# Mutating a Nanobody Against a Bacterial Nucleotidyl Transferase Domain

The target is a bacterial polymerase nucleotidyl transferase domain-containing protein.

Target sequence: MIRRRKADTYAALNYTGVEDAMVTRLERAEILSYLHHHRDRLLGQYSLETIGVFGSVARSSYTEDSDVDLVVRFLPGTRRIHALKSALRSELEEAFGRPVQVASEKYIKPYYRSKILSETVYV

Starting nanobody, numbered sequentially along the chain: QVQLQESGGGLVQAGGSLRLSCAASGTSFRINIMGWYRQAPGKERELVASITRGGITNYADSVKGRFTISRDNAKNTVYLQMNSLKPEDTAVYYCAVVVRTSGRYPDTQTYWGQGTQVTVSS

Structure prediction before any mutation:
Amino acid sequence: MIRRRKADTYAALNYTGVEDAMVTRLERAEILSYLHHHRDRLLGQYSLETIGVFGSVARSSYTEDSDVDLVVRFLPGTRRIHALKSALRSELEEAFGRPVQVASEKYIKPYYRSKILSETVYV
Amino acid sequence: QVQLQESGGGLVQAGGSLRLSCAASGTSFRINIMGWYRQAPGKERELVASITRGGITNYADSVKGRFTISRDNAKNTVYLQMNSLKPEDTAVYYCAVVVRTSGRYPDTQTYWGQGTQVTVSS
């Protein structure tokens, strides 16, 4: 194994809660930086009006095993939405090295919609 | 409020070409995405082509290789070059722009033009 396990690094830093929060925040910042840097391409390539993150990334409770939750809005009339979602998920999973979930804003269940959109960090 | 002025439609024989233009004016908003939609009688409006501020394009499969979208960001104008036109391209073509305005989170608004008729005769 040529990669140092995150658990070993975490143990070395975790005797203060502040250091643990800093590690989580730095990785969160990398996710947001990628989305911001590639925003124009992602909007065009995947036919999107908006891209946002919600869940643990948005709430700064992100951990090593957390999924990255995205909410997107497709341009009106976009075809093959399932294929576009799958392709976007695959690109971002490769870029982030972790699971990504992509939710279409139009199809968020009404019960969850207000909470998801209120916590979403849009790029 | 964004106002859209479309031009360039008309009647053309199959195999011919047309160039559509759409100029956006109004309050100084940053236009993220510009695009062209079309609607034939009895059909739903469909996305024909879109282009981002950075120039990334997307096309409907039915027009790939025949249509080219471009934009001039300084003029807030989007163009659609339509080559090798077919009778099935006959439709009202609508310019659309997606703007991001100020707000707590993305406050996007889509503005639509009045439409310009394109008729392709065989």
């Amino acid at each position: 194994m040529i990669r140092r396990r995150k658990a070993d690094t975490y143990a070395a830093l975790n005797y203060t809660g502040v250091e643990d929060a800093m590690v989580t925040r730095l990785e969160r910042a990398e996710i947001l930086s990628y989305l911001h840097h590639h925003r124009d391409r992602l909007l065009g390539q995947y036919s999107l009006e908006t891209i946002g993150v919600f869940g643990s990334v948005a709430r700064s409770s992100y951990t090593e095993d957390s999924d990255v939750d995205l909410v997107v809005r497709f341009l009106p009339g976009t075809r093959r939405i399932h294929a576009l979602k799958s392709a976007l998920r695959s690109e971002l999973e490769e870029a982030f090295g972790r699971p990504v979930q992509v939710a279409s804003e139009k199809y968020i269940k009404p019960y969850y919609r207000s909470k998801i959109l209120s916590e979403t960090v849009y790029v | 409020q964004v106002q859209l002025q479309e031009s360039g439609g008309g009647l053309v024989q199959a195999g011919g070409s047309l160039r559509l233009s759409c100029a956006a004016s109004g309050t100084s908003f940053r236009i993220n995405i510009m695009g062209w939609y079309r609607q034939a009688p009895g059909k739903e409006r469909e996305l024909v082509a879109s282009i981002t501020r950075g120039g990334i394009t997307n096309y409907a499969d039915s027009v790939k290789g025949r249509f080219t979208i471009s934009r001039d960001n300084a003029k807030n104008t989007v163009y659609l070059q339509m080559n090798s036109l077919k009778p099935e391209d006959t439709a009202v073509y609508y310019c659309a722009v997606v703007v991001r305005t100020s707000g707590r989170y993305p406050d996007t608004q889509t503005y639509w033009g009045q439409g310009t008729q394109v008729t392709v005769s065989s």

Every structure and every effect on binding described here is a computed prediction, not a measurement.

Mutant 1. Should S50Y+G54A be made in the starting nanobody, the first incumbent, recognition of the target is predicted to deteriorate sharply. In the binder's CDR2, S50 grazes target L75, and the G54 backbone hydrogen-bonds to target D40. The mutant has no reliable pose. Both mutations add bulk, so crowding is a possible cause.

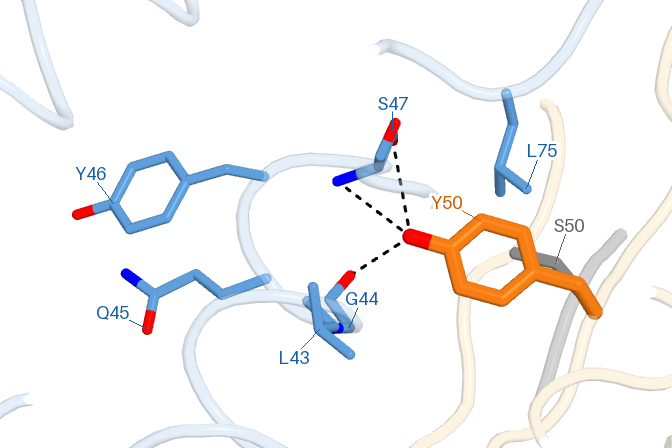
S50Y near target S47 and L75, with the old side chain gray, the new one orange and target residues blue. Each close-up shows one of several predicted models, with close polar atoms joined by dashes; a bond that most other predictions lack is treated as absent in the text.

Mutant 2. With S50G+G54A in place, predicted binding falls steeply, again without a dependable pose. Position 50 now shrinks, so suspicion shifts to the shared G54A. Glycine permits backbone angles that alanine disfavors, which may matter beside target D40, although G54A is not tested alone.

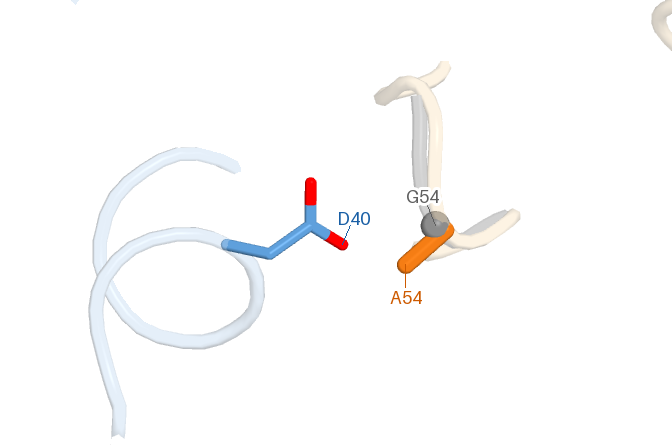
G54A beside target D40, overlaid on the incumbent's pose.

Mutant 3. It seems from the prediction that the S50R+N58D mutant binds far less strongly than the incumbent. Binder N58, in CDR2, originally hydrogen-bonds to target S47. The mutant cannot be placed reliably, perhaps because burying charges in place of two neutral side chains is costly.

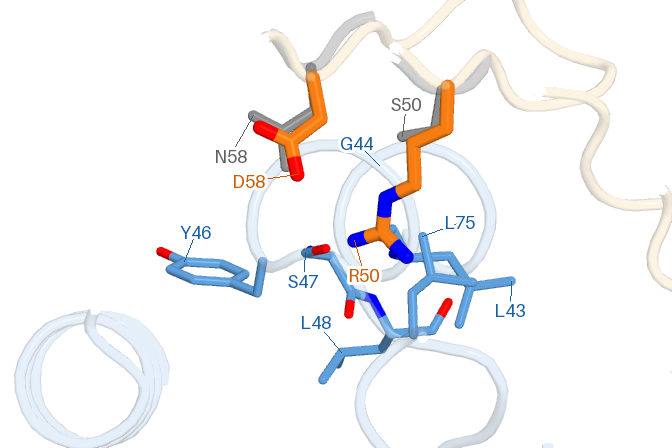
S50R+N58D near target S47 and L75, overlaid on the incumbent's pose.

Mutant 4. Should I56G+Y105F be made, recognition is expected to deteriorate. In the incumbent, I56 of CDR2 rests against target helix residues D40 and G44, while Y105 of CDR3 lies against target Y122. Glycine removes a whole packing side chain and phenylalanine only a hydroxyl. The former is the likelier culprit, but no trustworthy pose confirms it.

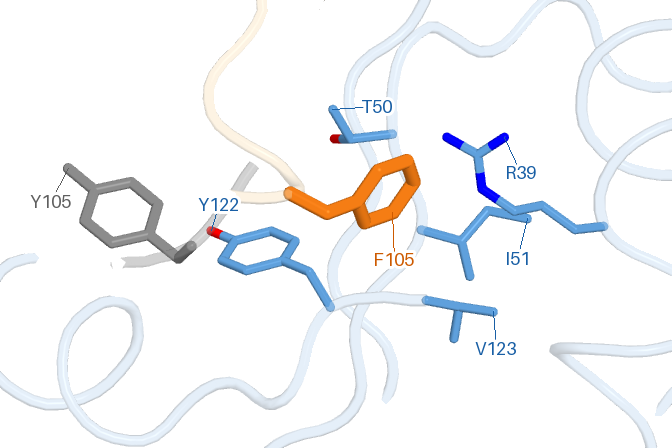
Y105F near target Y122 and V123, overlaid on the incumbent's pose.

Mutant 5. With I33L+I56V in place, computed binding drops sharply. Binder I33, in CDR1, normally meets target L75, and I56 meets the target helix. Both mutations preserve hydrophobicity, yet no convincing complex forms, suggesting that exact shape matters at one or both sites.

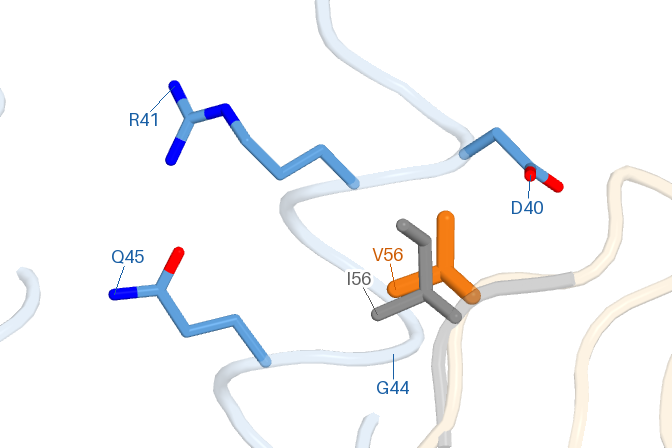
I56V beside target D40 and G44.

Mutant 6. The G54T+V98I mutant appears, as modelled, to bind less strongly than the incumbent. Binder T54 keeps the backbone bond to target D40 and adds packing and another hydrogen bond. In CDR3, V98 only brushes target E49 and L75, whereas I98 presses against E49. These richer contacts do not explain the loss, which may reflect backbone strain from replacing glycine.

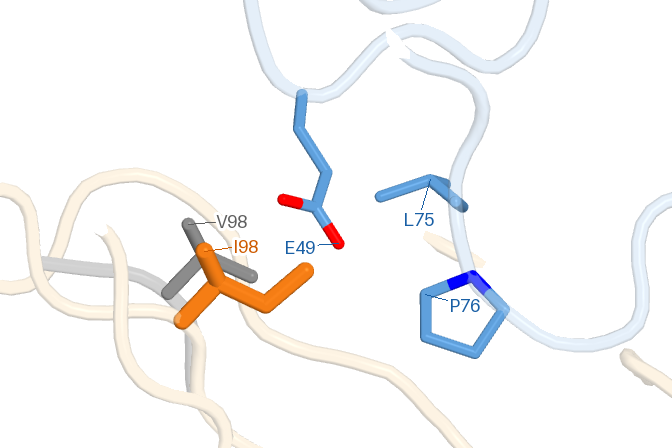
V98I near target E49, L75 and P76.

Mutant 7. Should N58K+Y105D be made, recognition is predicted to worsen greatly. A long cation replaces the amide bonded to target S47, and a small anion replaces the ring against target Y122. Either could disrupt the interface, and the new contacts are too uncertain to say which.

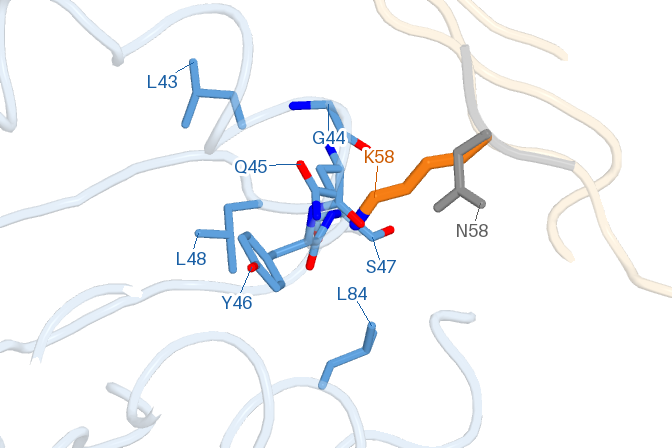
N58K near target G44, Q45 and S47, overlaid on the incumbent's pose.

Mutant 8. With I56L+R100N in place, predicted binding falls steeply. Binder R100, in CDR3, hydrogen-bonds to the backbone of target V123 but sits near target R39, another positive charge. Asparagine removes that repulsion, yet no credible pose emerges. It may be too short to supply useful contacts, or leucine may fit the target helix poorly.

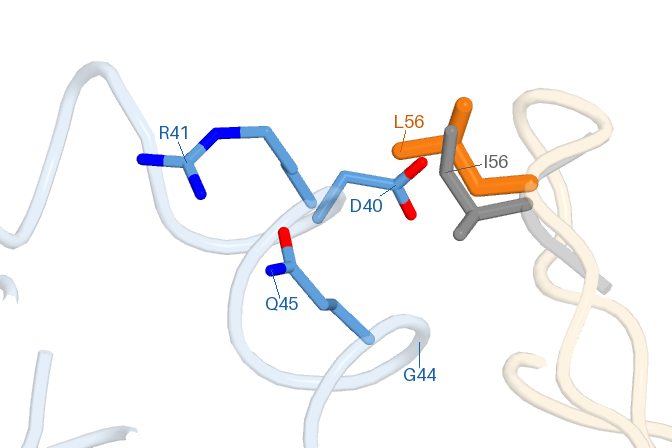
I56L beside target D40 and G44.

Mutant 9. It seems from the prediction that the R100Y+Y105G mutant binds more strongly than the incumbent, which it replaces. Binder Y100 lies against target R39 and hydrogen-bonds to it, and trades the backbone of target V123 for that of E49. G105 gives up most contact with target Y122, while binder R104 settles against target V123 and binder N58 bonds to the backbone of target G44 and Q45. An aromatic ring suits a neighboring arginine better than another cation does, though a more flexible loop may also contribute.

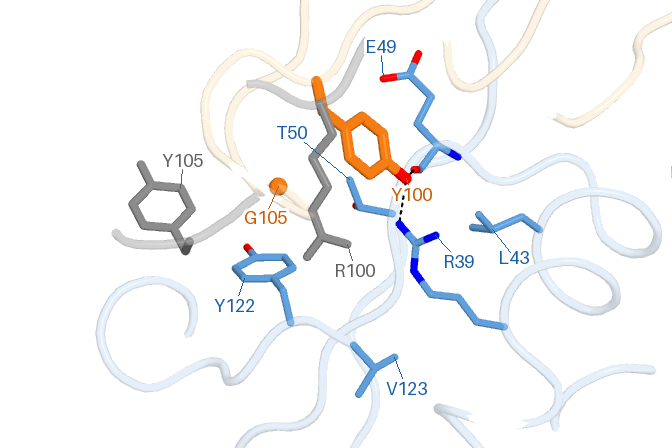
R100Y+Y105G near target R39, E49, Y122 and V123.

Mutant 10. Should G54S+G105Y be made in this new incumbent, recognition is expected to deteriorate sharply. Binder S54 touches and hydrogen-bonds to target D40 but loses the backbone bond. The restored Y105 bonds to the backbone of target L117 and T120 and leans on T120 and Y122. Meanwhile, binder Y100 and R104 lose their packing against target R39 and V123, respectively, so local gains may come at the neighbors' expense.

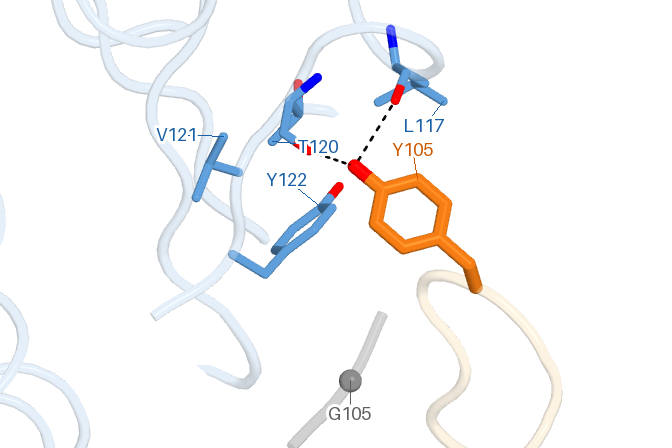
G105Y near target L117, T120 and Y122, with the incumbent overlaid on the mutant's pose.

Mutant 11. With N58L+T108K in place, computed binding plunges. In the incumbent, N58 bonds to the target helix backbone, and T108 of CDR3 bonds to target E49 and R73. The mutant docks differently, with L58 against target M22 and L26 and K108 skimming target D20 and T24. The lost hydrogen bonds probably help hold the original orientation.

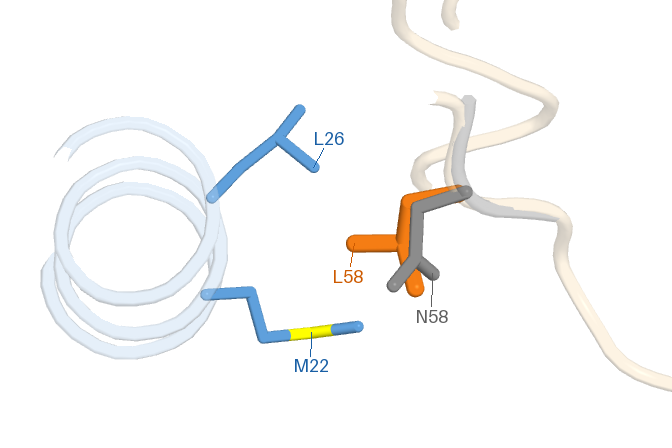
N58L near target M22 and L26, with the incumbent overlaid on the mutant's pose.

Mutant 12. The R53S+Y100R mutant appears, as modelled, to bind less strongly than the incumbent. Binder position 53, in CDR2, only grazes target D40 with either side chain. Arginine at 100 regains the bond to target V123 but again faces the charge of target R39, and binder R104 loses its packing on V123. This supports the inference that tyrosine contributes to the gain in mutant 9.

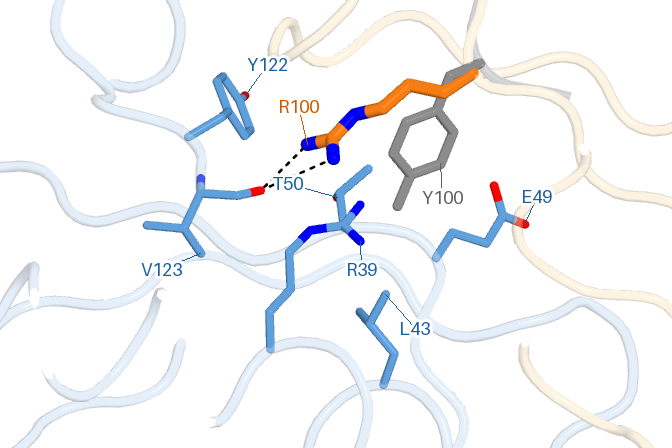
Y100R near target R39, E49 and V123.

Mutant 13. Should T52M+N58Q be made, recognition is predicted to decline severely. Binder T52, in CDR2, hydrogen-bonds to target D40 and nestles against target L43. Methionine lacks the hydroxyl for that bond, and glutamine may overshoot the target backbone that N58 reaches. With no dependable pose, the two effects cannot be separated.

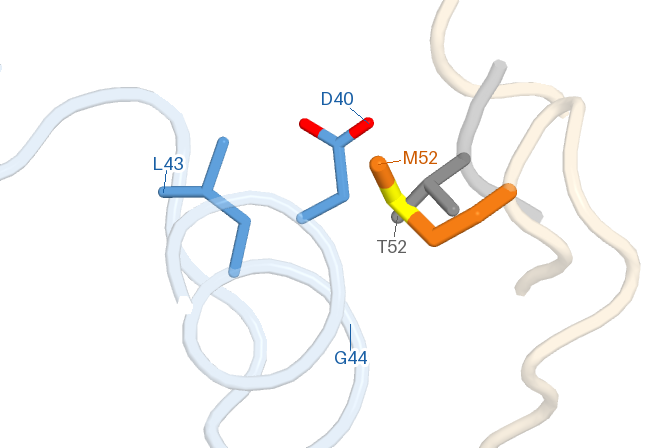
T52M beside target D40, L43 and G44.

Mutant 14. With R53L+V98F in place, predicted binding rises, and this mutant becomes the incumbent. Binder V98 rests on target E49 alone, whereas F98 spans target E49, L75 and P76, and framework residue L47 now meets target G77. Binder L53, like the arginine before it, hardly reaches target D40. The ring's coverage of a hydrophobic patch is the likelier benefit, although the mutations are not tested separately.

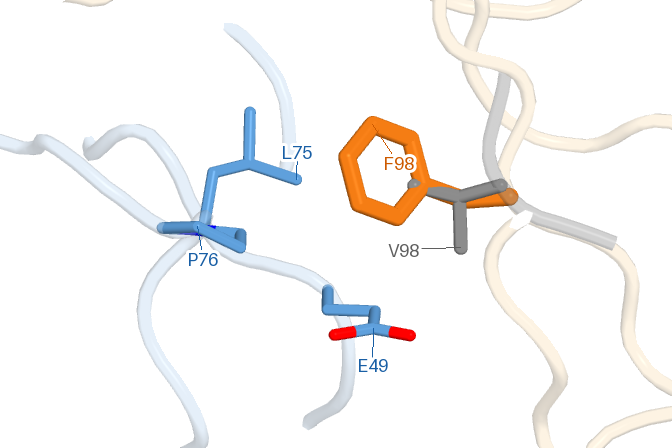
V98F near target E49, L75 and P76.

Mutant 15. It seems from the prediction that the I56L+G105A mutant binds less strongly than the incumbent. Binder L56 keeps contact with target G44 but loses D40, while A105, like glycine, only skims target Y122. Binder Y100 shifts its bond from the backbone of target E49 to V123, and binder L47 leaves target G77. A new bond from the binder's L53 backbone to target D40 apparently fails to compensate.

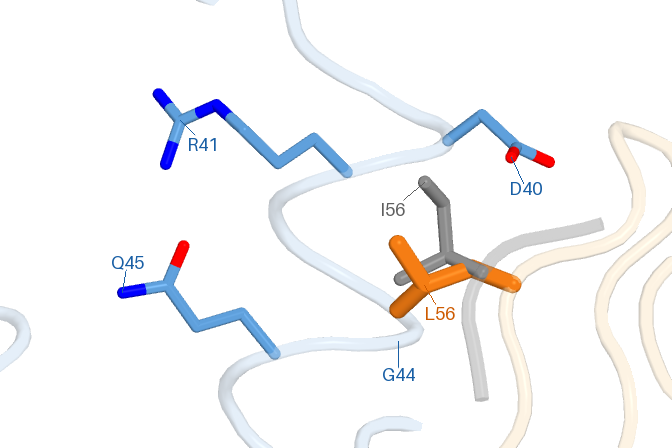
I56L near target D40, R41, G44 and Q45.

Mutant 16. Should R104M+G105V be made, recognition is expected to deteriorate. Despite its charge near target R39, binder R104 hydrogen-bonds to target H36 and lies against R39 and V123. Neither M104 nor V105 keeps a lasting contact. The bonds from binder Y100 to target E49 and binder P106 to target R73 also vanish, suggesting that CDR3 shifts.

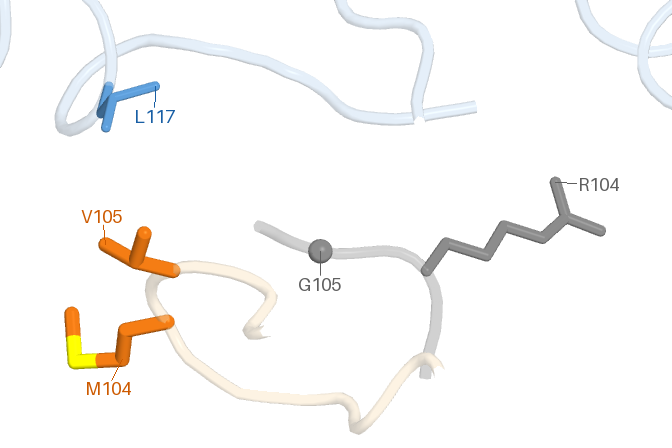
R104M+G105V shown with target L117, the incumbent overlaid on the mutant's pose.

The best design is mutant 14, which carries R53L+V98F+R100Y+Y105G and is predicted to bind far better than the starting nanobody.

Final sequence: QVQLQESGGGLVQAGGSLRLSCAASGTSFRINIMGWYRQAPGKERELVASITLGGITNYADSVKGRFTISRDNAKNTVYLQMNSLKPEDTAVYYCAVFVYTSGRGPDTQTYWGQGTQVTVSS

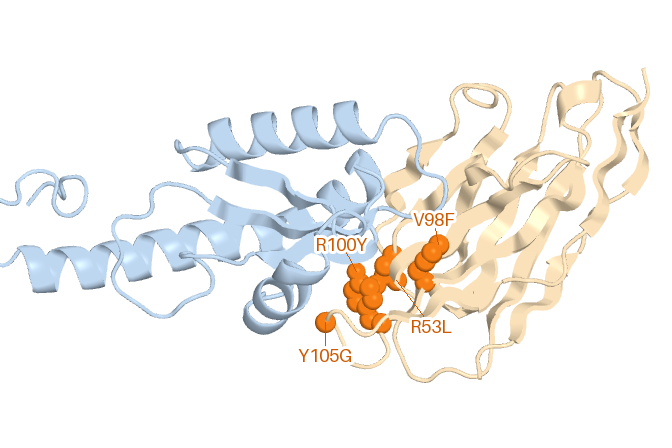
The final complex, with the target pale blue, the binder pale orange and the side chains changed by R53L+V98F+R100Y+Y105G as orange spheres.

Against this target, the predictions favor two aromatic residues in the binder's CDR3: F98 over target E49, L75 and P76, and Y100 against target R39. They also favor glycine at 105, a long hydrogen-bonding R104 reaching target H36, and a small polar T108 beside target E49 and R73. Binder I33, Y37 and L47 cover the target loop from L75 to G77 with hydrophobic and aromatic side chains.

Along the target helix from D40 to G44, the predictions favor the original CDR2 contacts: a hydroxyl at T52, no side chain at G54, the branched shape of I56 and a short amide at N58. They disfavor mutants that replace these residues or put a positive charge at binder position 100, even when new contacts appear. Because every mutant carries two mutations, each single-position preference remains an inference.